# Mutating a nanobody against a VOC domain-containing protein

The target is a VOC (vicinal oxygen chelate) domain-containing protein, and the binder is a 118-residue nanobody.

Target sequence: MREYANQGKPVSEFKHVAPVFRVSDLDRSLSYYQSQLGFEVSFNHEGRYASVVRDGCHIHLKRASPPDRNQAAFEDEEHLDAYFEVHDAQDLASRLATAGATFSVPLRSQPYGKEFYVKDPDGYILGFVQSAVAQNT

Starting nanobody: QVQLVESGGGLVQAGGSLRLSCAASRSDVHLLLMGWYRQAPGKQRELVADIFDDGDIFYADSVKGRFTIARDNAKNTAYLQMNSLKPEDTAVYYCNALRRLRGVEQLWGQGTQVTVSS

Co-folded model of the target and the binder:
Amino acid sequence: MREYANQGKPVSEFKHVAPVFRVSDLDRSLSYYQSQLGFEVSFNHEGRYASVVRDGCHIHLKRASPPDRNQAAFEDEEHLDAYFEVHDAQDLASRLATAGATFSVPLRSQPYGKEFYVKDPDGYILGFVQSAVAQNT
Amino acid sequence: QVQLVESGGGLVQAGGSLRLSCAASRSDVHLLLMGWYRQAPGKQRELVADIFDDGDIFYADSVKGRFTIARDNAKNTAYLQMNSLKPEDTAVYYCNALRRLRGVEQLWGQGTQVTVSS
Repeated sequence: MREYANQGKPVSEFKHVAPVFRVSDLDRSLSYYQSQLGFEVSFNHEGRYASVVRDGCHIHLKRASPPDRNQAAFEDEEHLDAYFEVHDAQDLASRLATAGATFSVPLRSQPYGKEFYVKDPDGYILGFVQSAVAQNT
Repeated sequence: QVQLVESGGGLVQAGGSLRLSCAASRSDVHLLLMGWYRQAPGKQRELVADIFDDGDIFYADSVKGRFTIARDNAKNTAYLQMNSLKPEDTAVYYCNALRRLRGVEQLWGQGTQVTVSS
């Protein structure tokens, strides 16, 4: 017997995702995400917890000691803390570079698409990829 | 919808104590943070105390050592124990909670009057 959700369509189990990053200086992070990465601040609780958003993609930032991590090894291994699929990686990379974002991987072409990585002030690494697969309409 | 139900206010003489309670109308939601703001007549609302779900606590300097905040995560209920009350603590106290969705949703109670007579 089907339970509560059987109306001929499957129930979606996931609604959305948002990374939660621990940052040492929330004001610095908010400035960087706004000015260098083009996010908007959607909420700021007294400088201790905030949400930034761009095109419906959210990142949460909590003022706290960041996790201990080997930054050099993470950059060498091309680790990502978050991953964004984007429509035009070349245009976005150019605008972020002009805005002063710090790149850990400059714009490059791969078999799967065009991509680049940027760092935030605490060393979190954000990847952006334009898929090589043609967009569906 | 999640509503915050407040109780525990009233009139007390200076030096007395009150305990405020704030309960979410549902226990099946996660509240990242619960706390209180207060607003005295003609003044801006100010944060009094809050507590994250992991136990990280904030107190305003004006209440440190006199007020204690605690929460019961299973019941989505927060408590503010207010000791050594002063006339300057007279205000409407508003329960506040943060709910993590895609962004952060802020919830407010309707407010509870606390009056401290000299």

The site lies mainly on β-strands, where the target presents F43, Y49, H45, H60 and the basic R22, R48 and K62, with E46, A64 and S65 in loops. Both chains are numbered sequentially, so nanobody positions do not follow an antibody numbering scheme. Every structure and every effect on binding described here is computed, not measured. Each mutant is made from the best design so far and compared with it.

## Q106H

Q106H is likely a setback. In the starting design, Q106 of the binder's CDR3 rests against target F43. Histidine replaces a flexible amide with a rigid ring that may fit less well here, but the mutant has no reliable pose in which to check this.

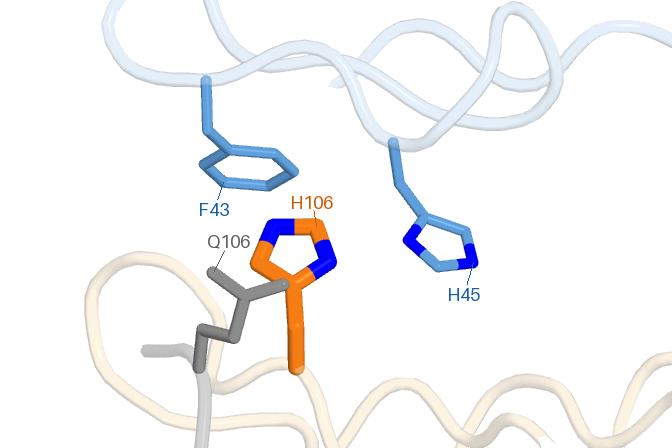
Q106H beside target F43 and H45, with the old side chain in gray, the new one in orange and target residues in blue. These views use one predicted model apiece and draw its polar contacts as dashes; the description keeps to bonds found in a majority of the models.

## D54G

In the D54G mutant, predicted recognition of the target is far poorer. D54 in CDR2 forms a salt bridge with target K62. Glycine removes the charge and loosens the backbone, either of which could explain why no dependable complex emerges.

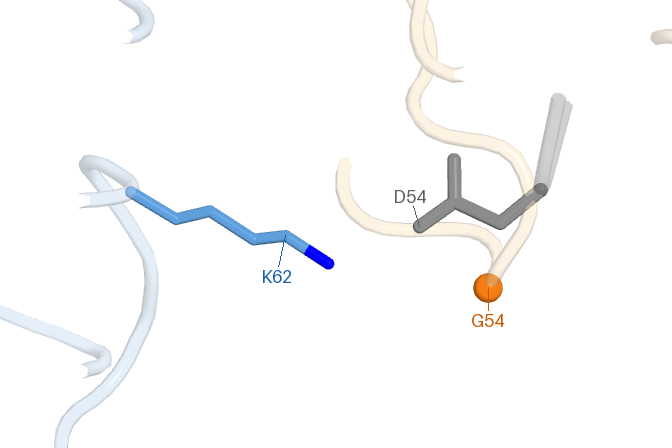
D54G shown with target K62.

## V104A

With V104A, the binder is expected to end up binding worse. V104 in CDR3 lies against the rings of target F43 and Y49. The mutant's placement is uncertain, but alanine, two methyl groups smaller, probably covers less of this hydrophobic patch.

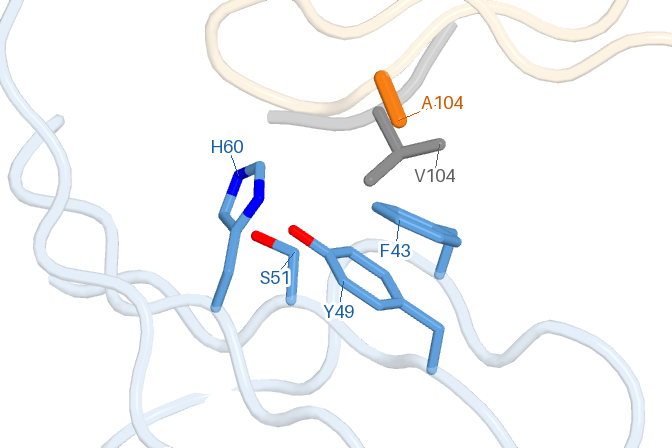
V104A among target F43, Y49, S51 and H60.

## D50N

As a result of D50N, much of the predicted affinity is lost. D50 in CDR2 hydrogen-bonds to target H45 and forms a salt bridge with target R48. Asparagine is nearly the same shape but neutral, so the failure to dock convincingly suggests that the charge matters.

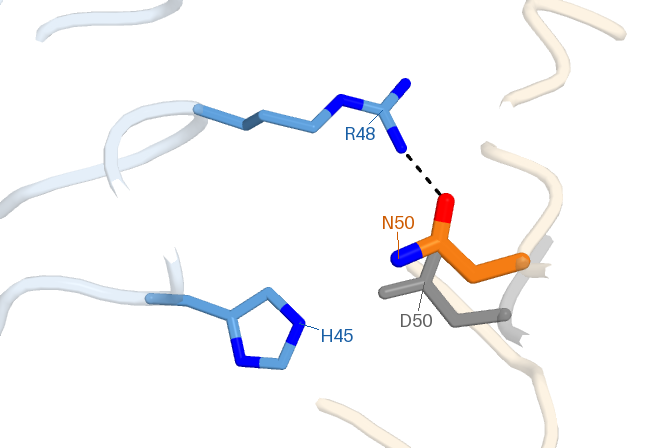
D50N next to target H45 and R48.

## L32N/I57P/R100L

L32N/I57P/R100L is likely a major setback. Before mutation, L32 in CDR1 packs against target Y49, I57 in CDR2 grazes target R48, and R100 in CDR3 hydrogen-bonds to Y49 while leaning on target H60. The mutations make a hydrophobic contact polar, constrain the backbone and remove a hydrogen bond donor. With three changes and no trustworthy pose, none can be singled out.

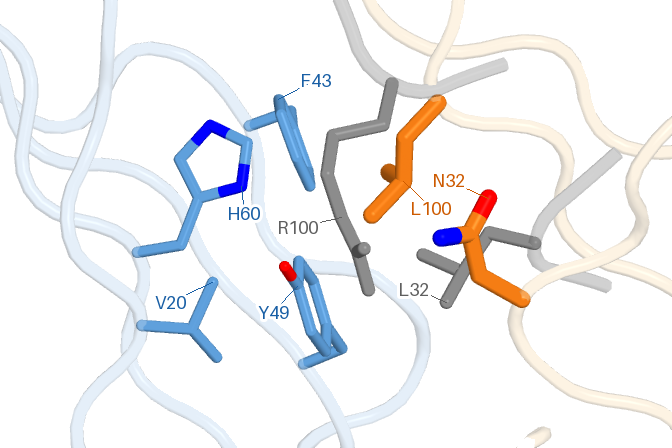
R100L and L32N with target V20, F43, Y49 and H60.

## D50E/F58E/L101Q

In the D50E/F58E/L101Q mutant, modelled recognition is poorer. Glutamate keeps the charge that binder D50 offers target R48 but carries it further out. F58E removes a CDR2 ring that packs on the same arginine, while L101 in CDR3 only brushes target H60. The new arrangement is unresolved, but extra negative charge near R48 apparently does not make up for the other changes.

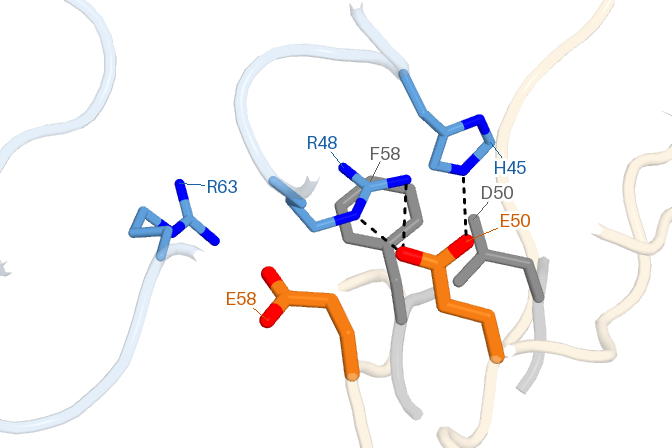
D50E and F58E near target H45, R48 and R63.

## D56N

With D56N, the binder is predicted to end up binding far worse. D56 in CDR2 supplies a second salt bridge to target R48. Neutralizing it leaves no credible pose, which suggests that the starting arrangement relies on both aspartates around that arginine.

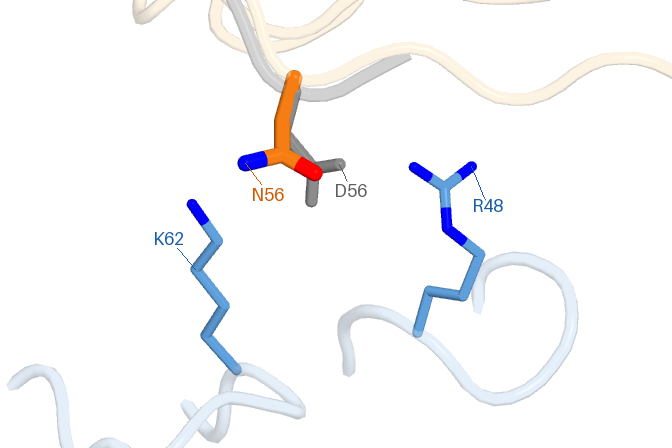
D56N laid onto the earlier design's pose, with target R48 and K62.

## I57P/R100L/R102G

As a result of I57P/R100L/R102G, predicted affinity is neither gained nor lost. Binder P57 grazes target R48 as isoleucine did, and L100 packs on target Y49 in place of arginine's hydrogen bond. R102 in CDR3 had packed against target H16, G56 and H58 and made hydrogen bonds involving backbone atoms with G56, H58 and H60. Glycine keeps no lasting contact.

The pose shifts, and binder F52 and L98 gain packing on target K62 and Y49, respectively. Binder Y37 and D50 lose their hydrogen bonds to target E46 and H45, and binder D56 loses its salt bridge. Gains and losses seem to cancel. Since I57P/R100L is tolerated here, suspicion for the earlier loss falls on L32N, although R102G could be compensating. The starting design remains the best so far.

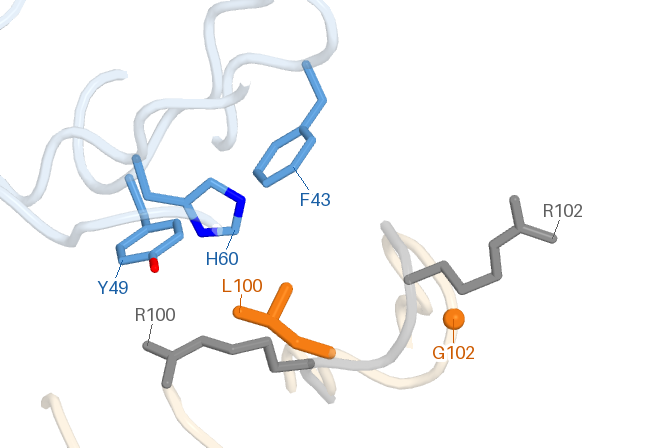
R102G and R100L with target F43, Y49 and H60, the old binder laid onto the new pose.

## F52L

F52L is likely a large step backward. F52 in CDR2 packs against both R48 and Y49 of the target. The mutant finds no settled position, perhaps because leucine, though hydrophobic, lacks the broad flat face that suits arginine and tyrosine neighbors.

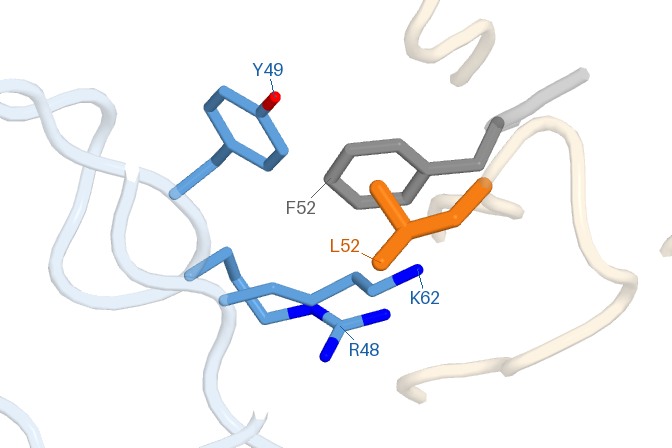
F52L with target R48, Y49 and K62.

## D56Y/F58P/G103L

In the D56Y/F58P/G103L mutant, computed recognition is much poorer. Target R48 is deprived of both the charge of binder D56 and the ring of binder F58. Leucine also adds bulk in CDR3, where G103 skims target S51, H58 and H60. Any of these could contribute, and the pose is too uncertain to separate them.

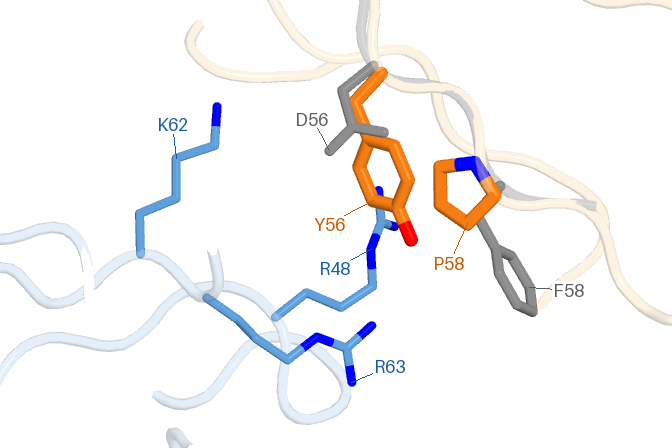
D56Y and F58P laid onto the earlier design's pose, with target R48, K62 and R63.

## L32V/D56Y/Q106H

With L32V/D56Y/Q106H, the binder is predicted to end up binding better. Binder V32 keeps the packing on target Y49. Binder Y56 gives up the R48 salt bridge, packs on target A64 and hydrogen-bonds to both the backbone and side chain of target S65. Binder H106 packs on and hydrogen-bonds to target H45, whereas glutamine rested on F43.

The pose shifts as well. Binder L33 and L47 leave target H45 and E46 to pack on R48, binder F52 gains target K62, and binder Y37 loses its hydrogen bond to E46. Q106H alone was unfavorable, as was neutralizing D56 with asparagine, so the gain may depend on the mutations acting together in this new arrangement. All three are carried forward.

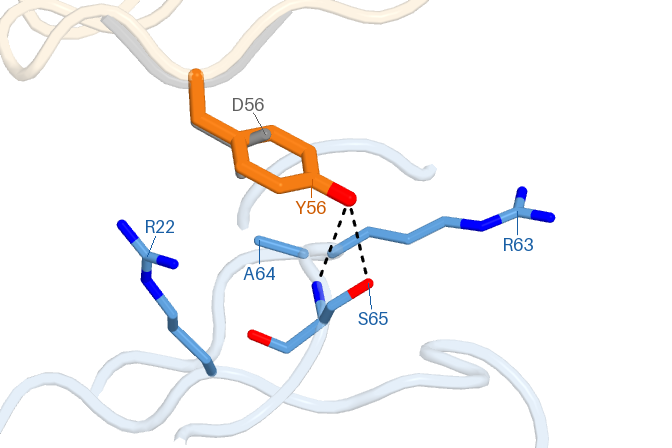
D56Y with target R22, R63, A64 and S65, the old binder laid onto the new pose.

## R102K

As a result of R102K, predicted affinity is essentially unchanged. In the shifted pose, binder R102 only brushes target H16, and lysine makes no persistent contact. Exchanging two basic side chains at the edge of the interface appears to matter little, and the mutation is not kept.

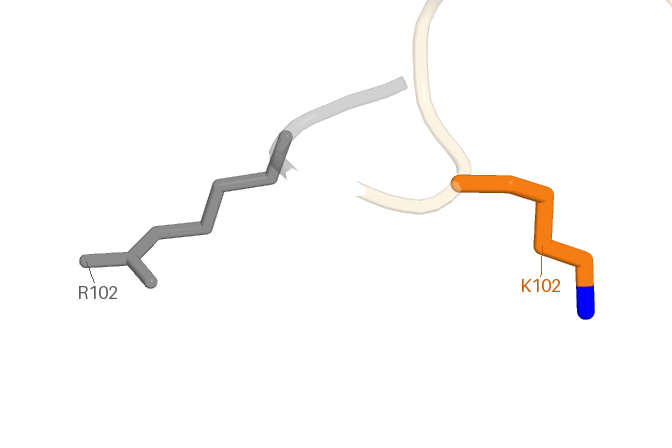
R102K with the old binder laid onto the new pose and no target residue close enough to draw.

## L98D

L98D is likely a severe setback. L98 in CDR3 now packs against target H45 and Y49. Aspartate would put a charge against these rings with no clear partner to repay the cost of shedding water, a plausible reason why no reliable complex is found.

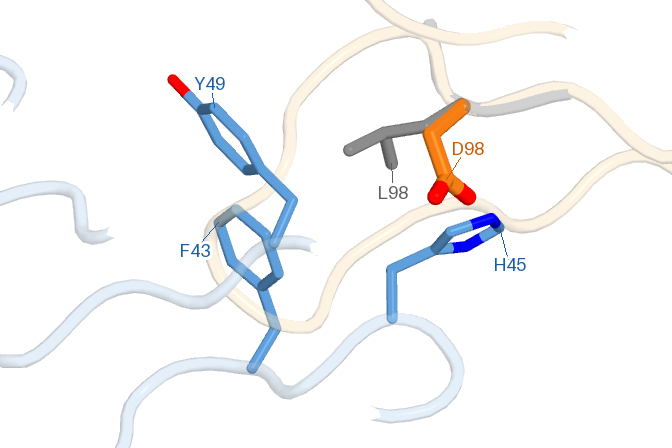
L98D laid onto the earlier design's pose, with target F43, H45 and Y49.

## Y56F

In the Y56F mutant, predicted recognition is far poorer. Phenylalanine keeps the ring that binder Y56 lays on target A64 but lacks the hydroxyl for hydrogen bonding to target S65. The pose becomes uncertain after the removal of this one oxygen, which points to those bonds as an anchor of the shifted arrangement.

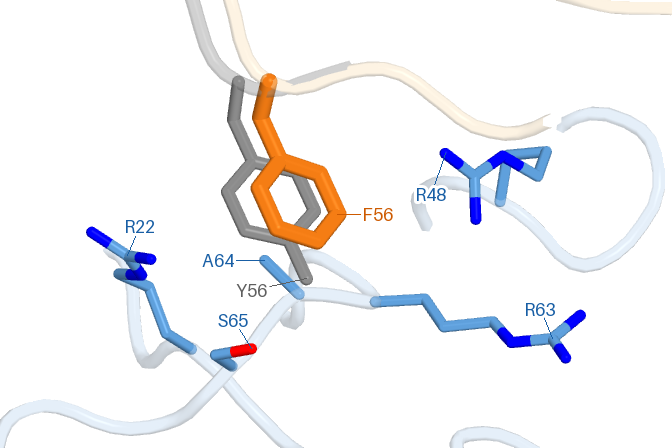
Y56F amid target R22, R48, R63, A64 and S65.

## D54M

With D54M, the binder is expected to end up binding much worse. Binder D54 now forms salt bridges with both R22 and K62 of the target. Methionine can form neither, and the mutant cannot be placed with confidence. Both a tiny and a long neutral replacement have fared badly, suggesting that charge is what counts here.

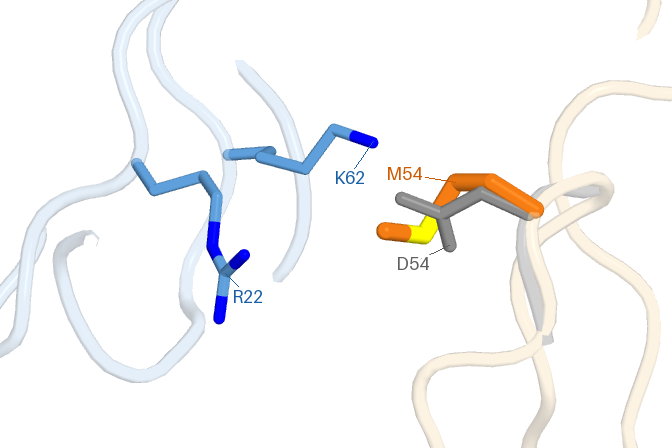
D54M beside target R22 and K62.

## R102Q

As a result of R102Q, predicted affinity is gained. Binder R102 has only a glancing contact with target H16, and glutamine has no steady one. Nearby, binder R100 gains packing on target Y49. Because lysine made little difference, removing positive charge near a basic site may help, though the contacts at position 102 do not explain the gain. R102Q is carried forward.

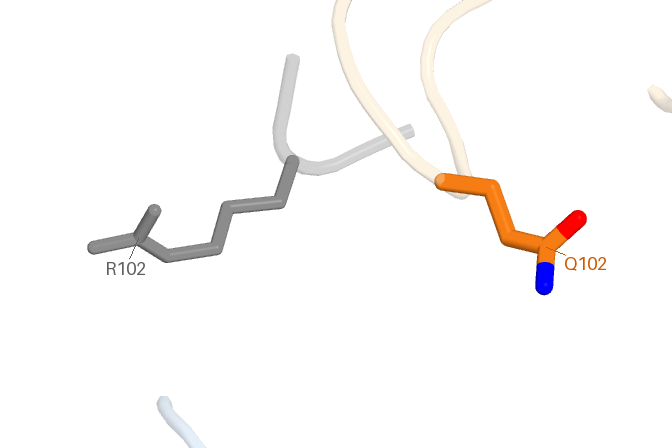
R102Q with the old binder laid onto the new pose and no target residue within drawing range.

## R100L

R100L is likely an improvement. Binder R100 hydrogen-bonds to target Y49 and packs on Y49 and H60. Leucine gives up the hydrogen bond and H60 but packs on both F43 and Y49, and binder L98 also reaches F43. Fuller hydrophobic cover of these rings appears to outweigh the polar contact. Tested alone in this background, R100L shows a benefit that its two earlier combinations did not, and it is kept.

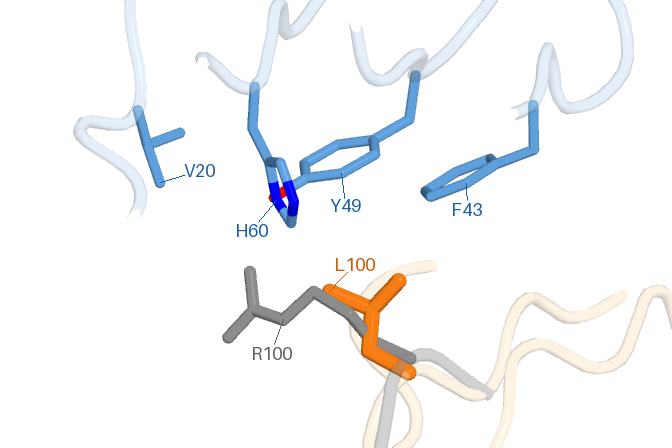
R100L with target V20, F43, Y49 and H60.

## The resulting design

The best design overall is L32V/D56Y/R100L/R102Q/Q106H. It is predicted to bind far better than the starting nanobody, with a confidently modelled interface.

Final sequence: QVQLVESGGGLVQAGGSLRLSCAASRSDVHLVLMGWYRQAPGKQRELVADIFDDGYIFYADSVKGRFTIARDNAKNTAYLQMNSLKPEDTAVYYCNALRLLQGVEHLWGQGTQVTVSS

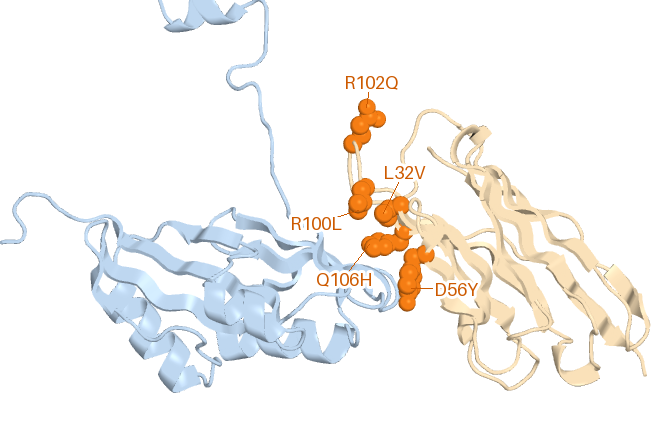
The whole final complex, with the target in pale blue, the binder in pale orange and side chains that differ from the start as orange spheres.

## What this target wants from a binder

Against the target's basic residues, the predictions favor an acidic and aromatic CDR2. Binder D50 pairs with target R48, and binder D54 with target R22 and K62. Binder F52 covers target Y49 and K62, while binder L33, L47 and F58 pack around R48. In the final pose, position 56 calls for tyrosine, whose hydroxyl reaches target S65.

Over target F43, H45 and Y49, the predictions favor a largely hydrophobic CDR3, with leucine at 98 and 100 and valine at 104. Binder N96 and H106 add hydrogen bonds to H45, although H106 has been favorable only together with V32 and Y56. Framework Y37 and W108 pack on target E46. At the peripheral position 102, neutral glutamine is preferred to arginine or lysine.

The predictions argue against neutralizing D50 or D54, removing the ring at 52 or the hydroxyl at 56, placing an acid at 98, or shrinking V104. Some of these were tested only in the starting pose, and a side chain's predicted value can change when the binder shifts.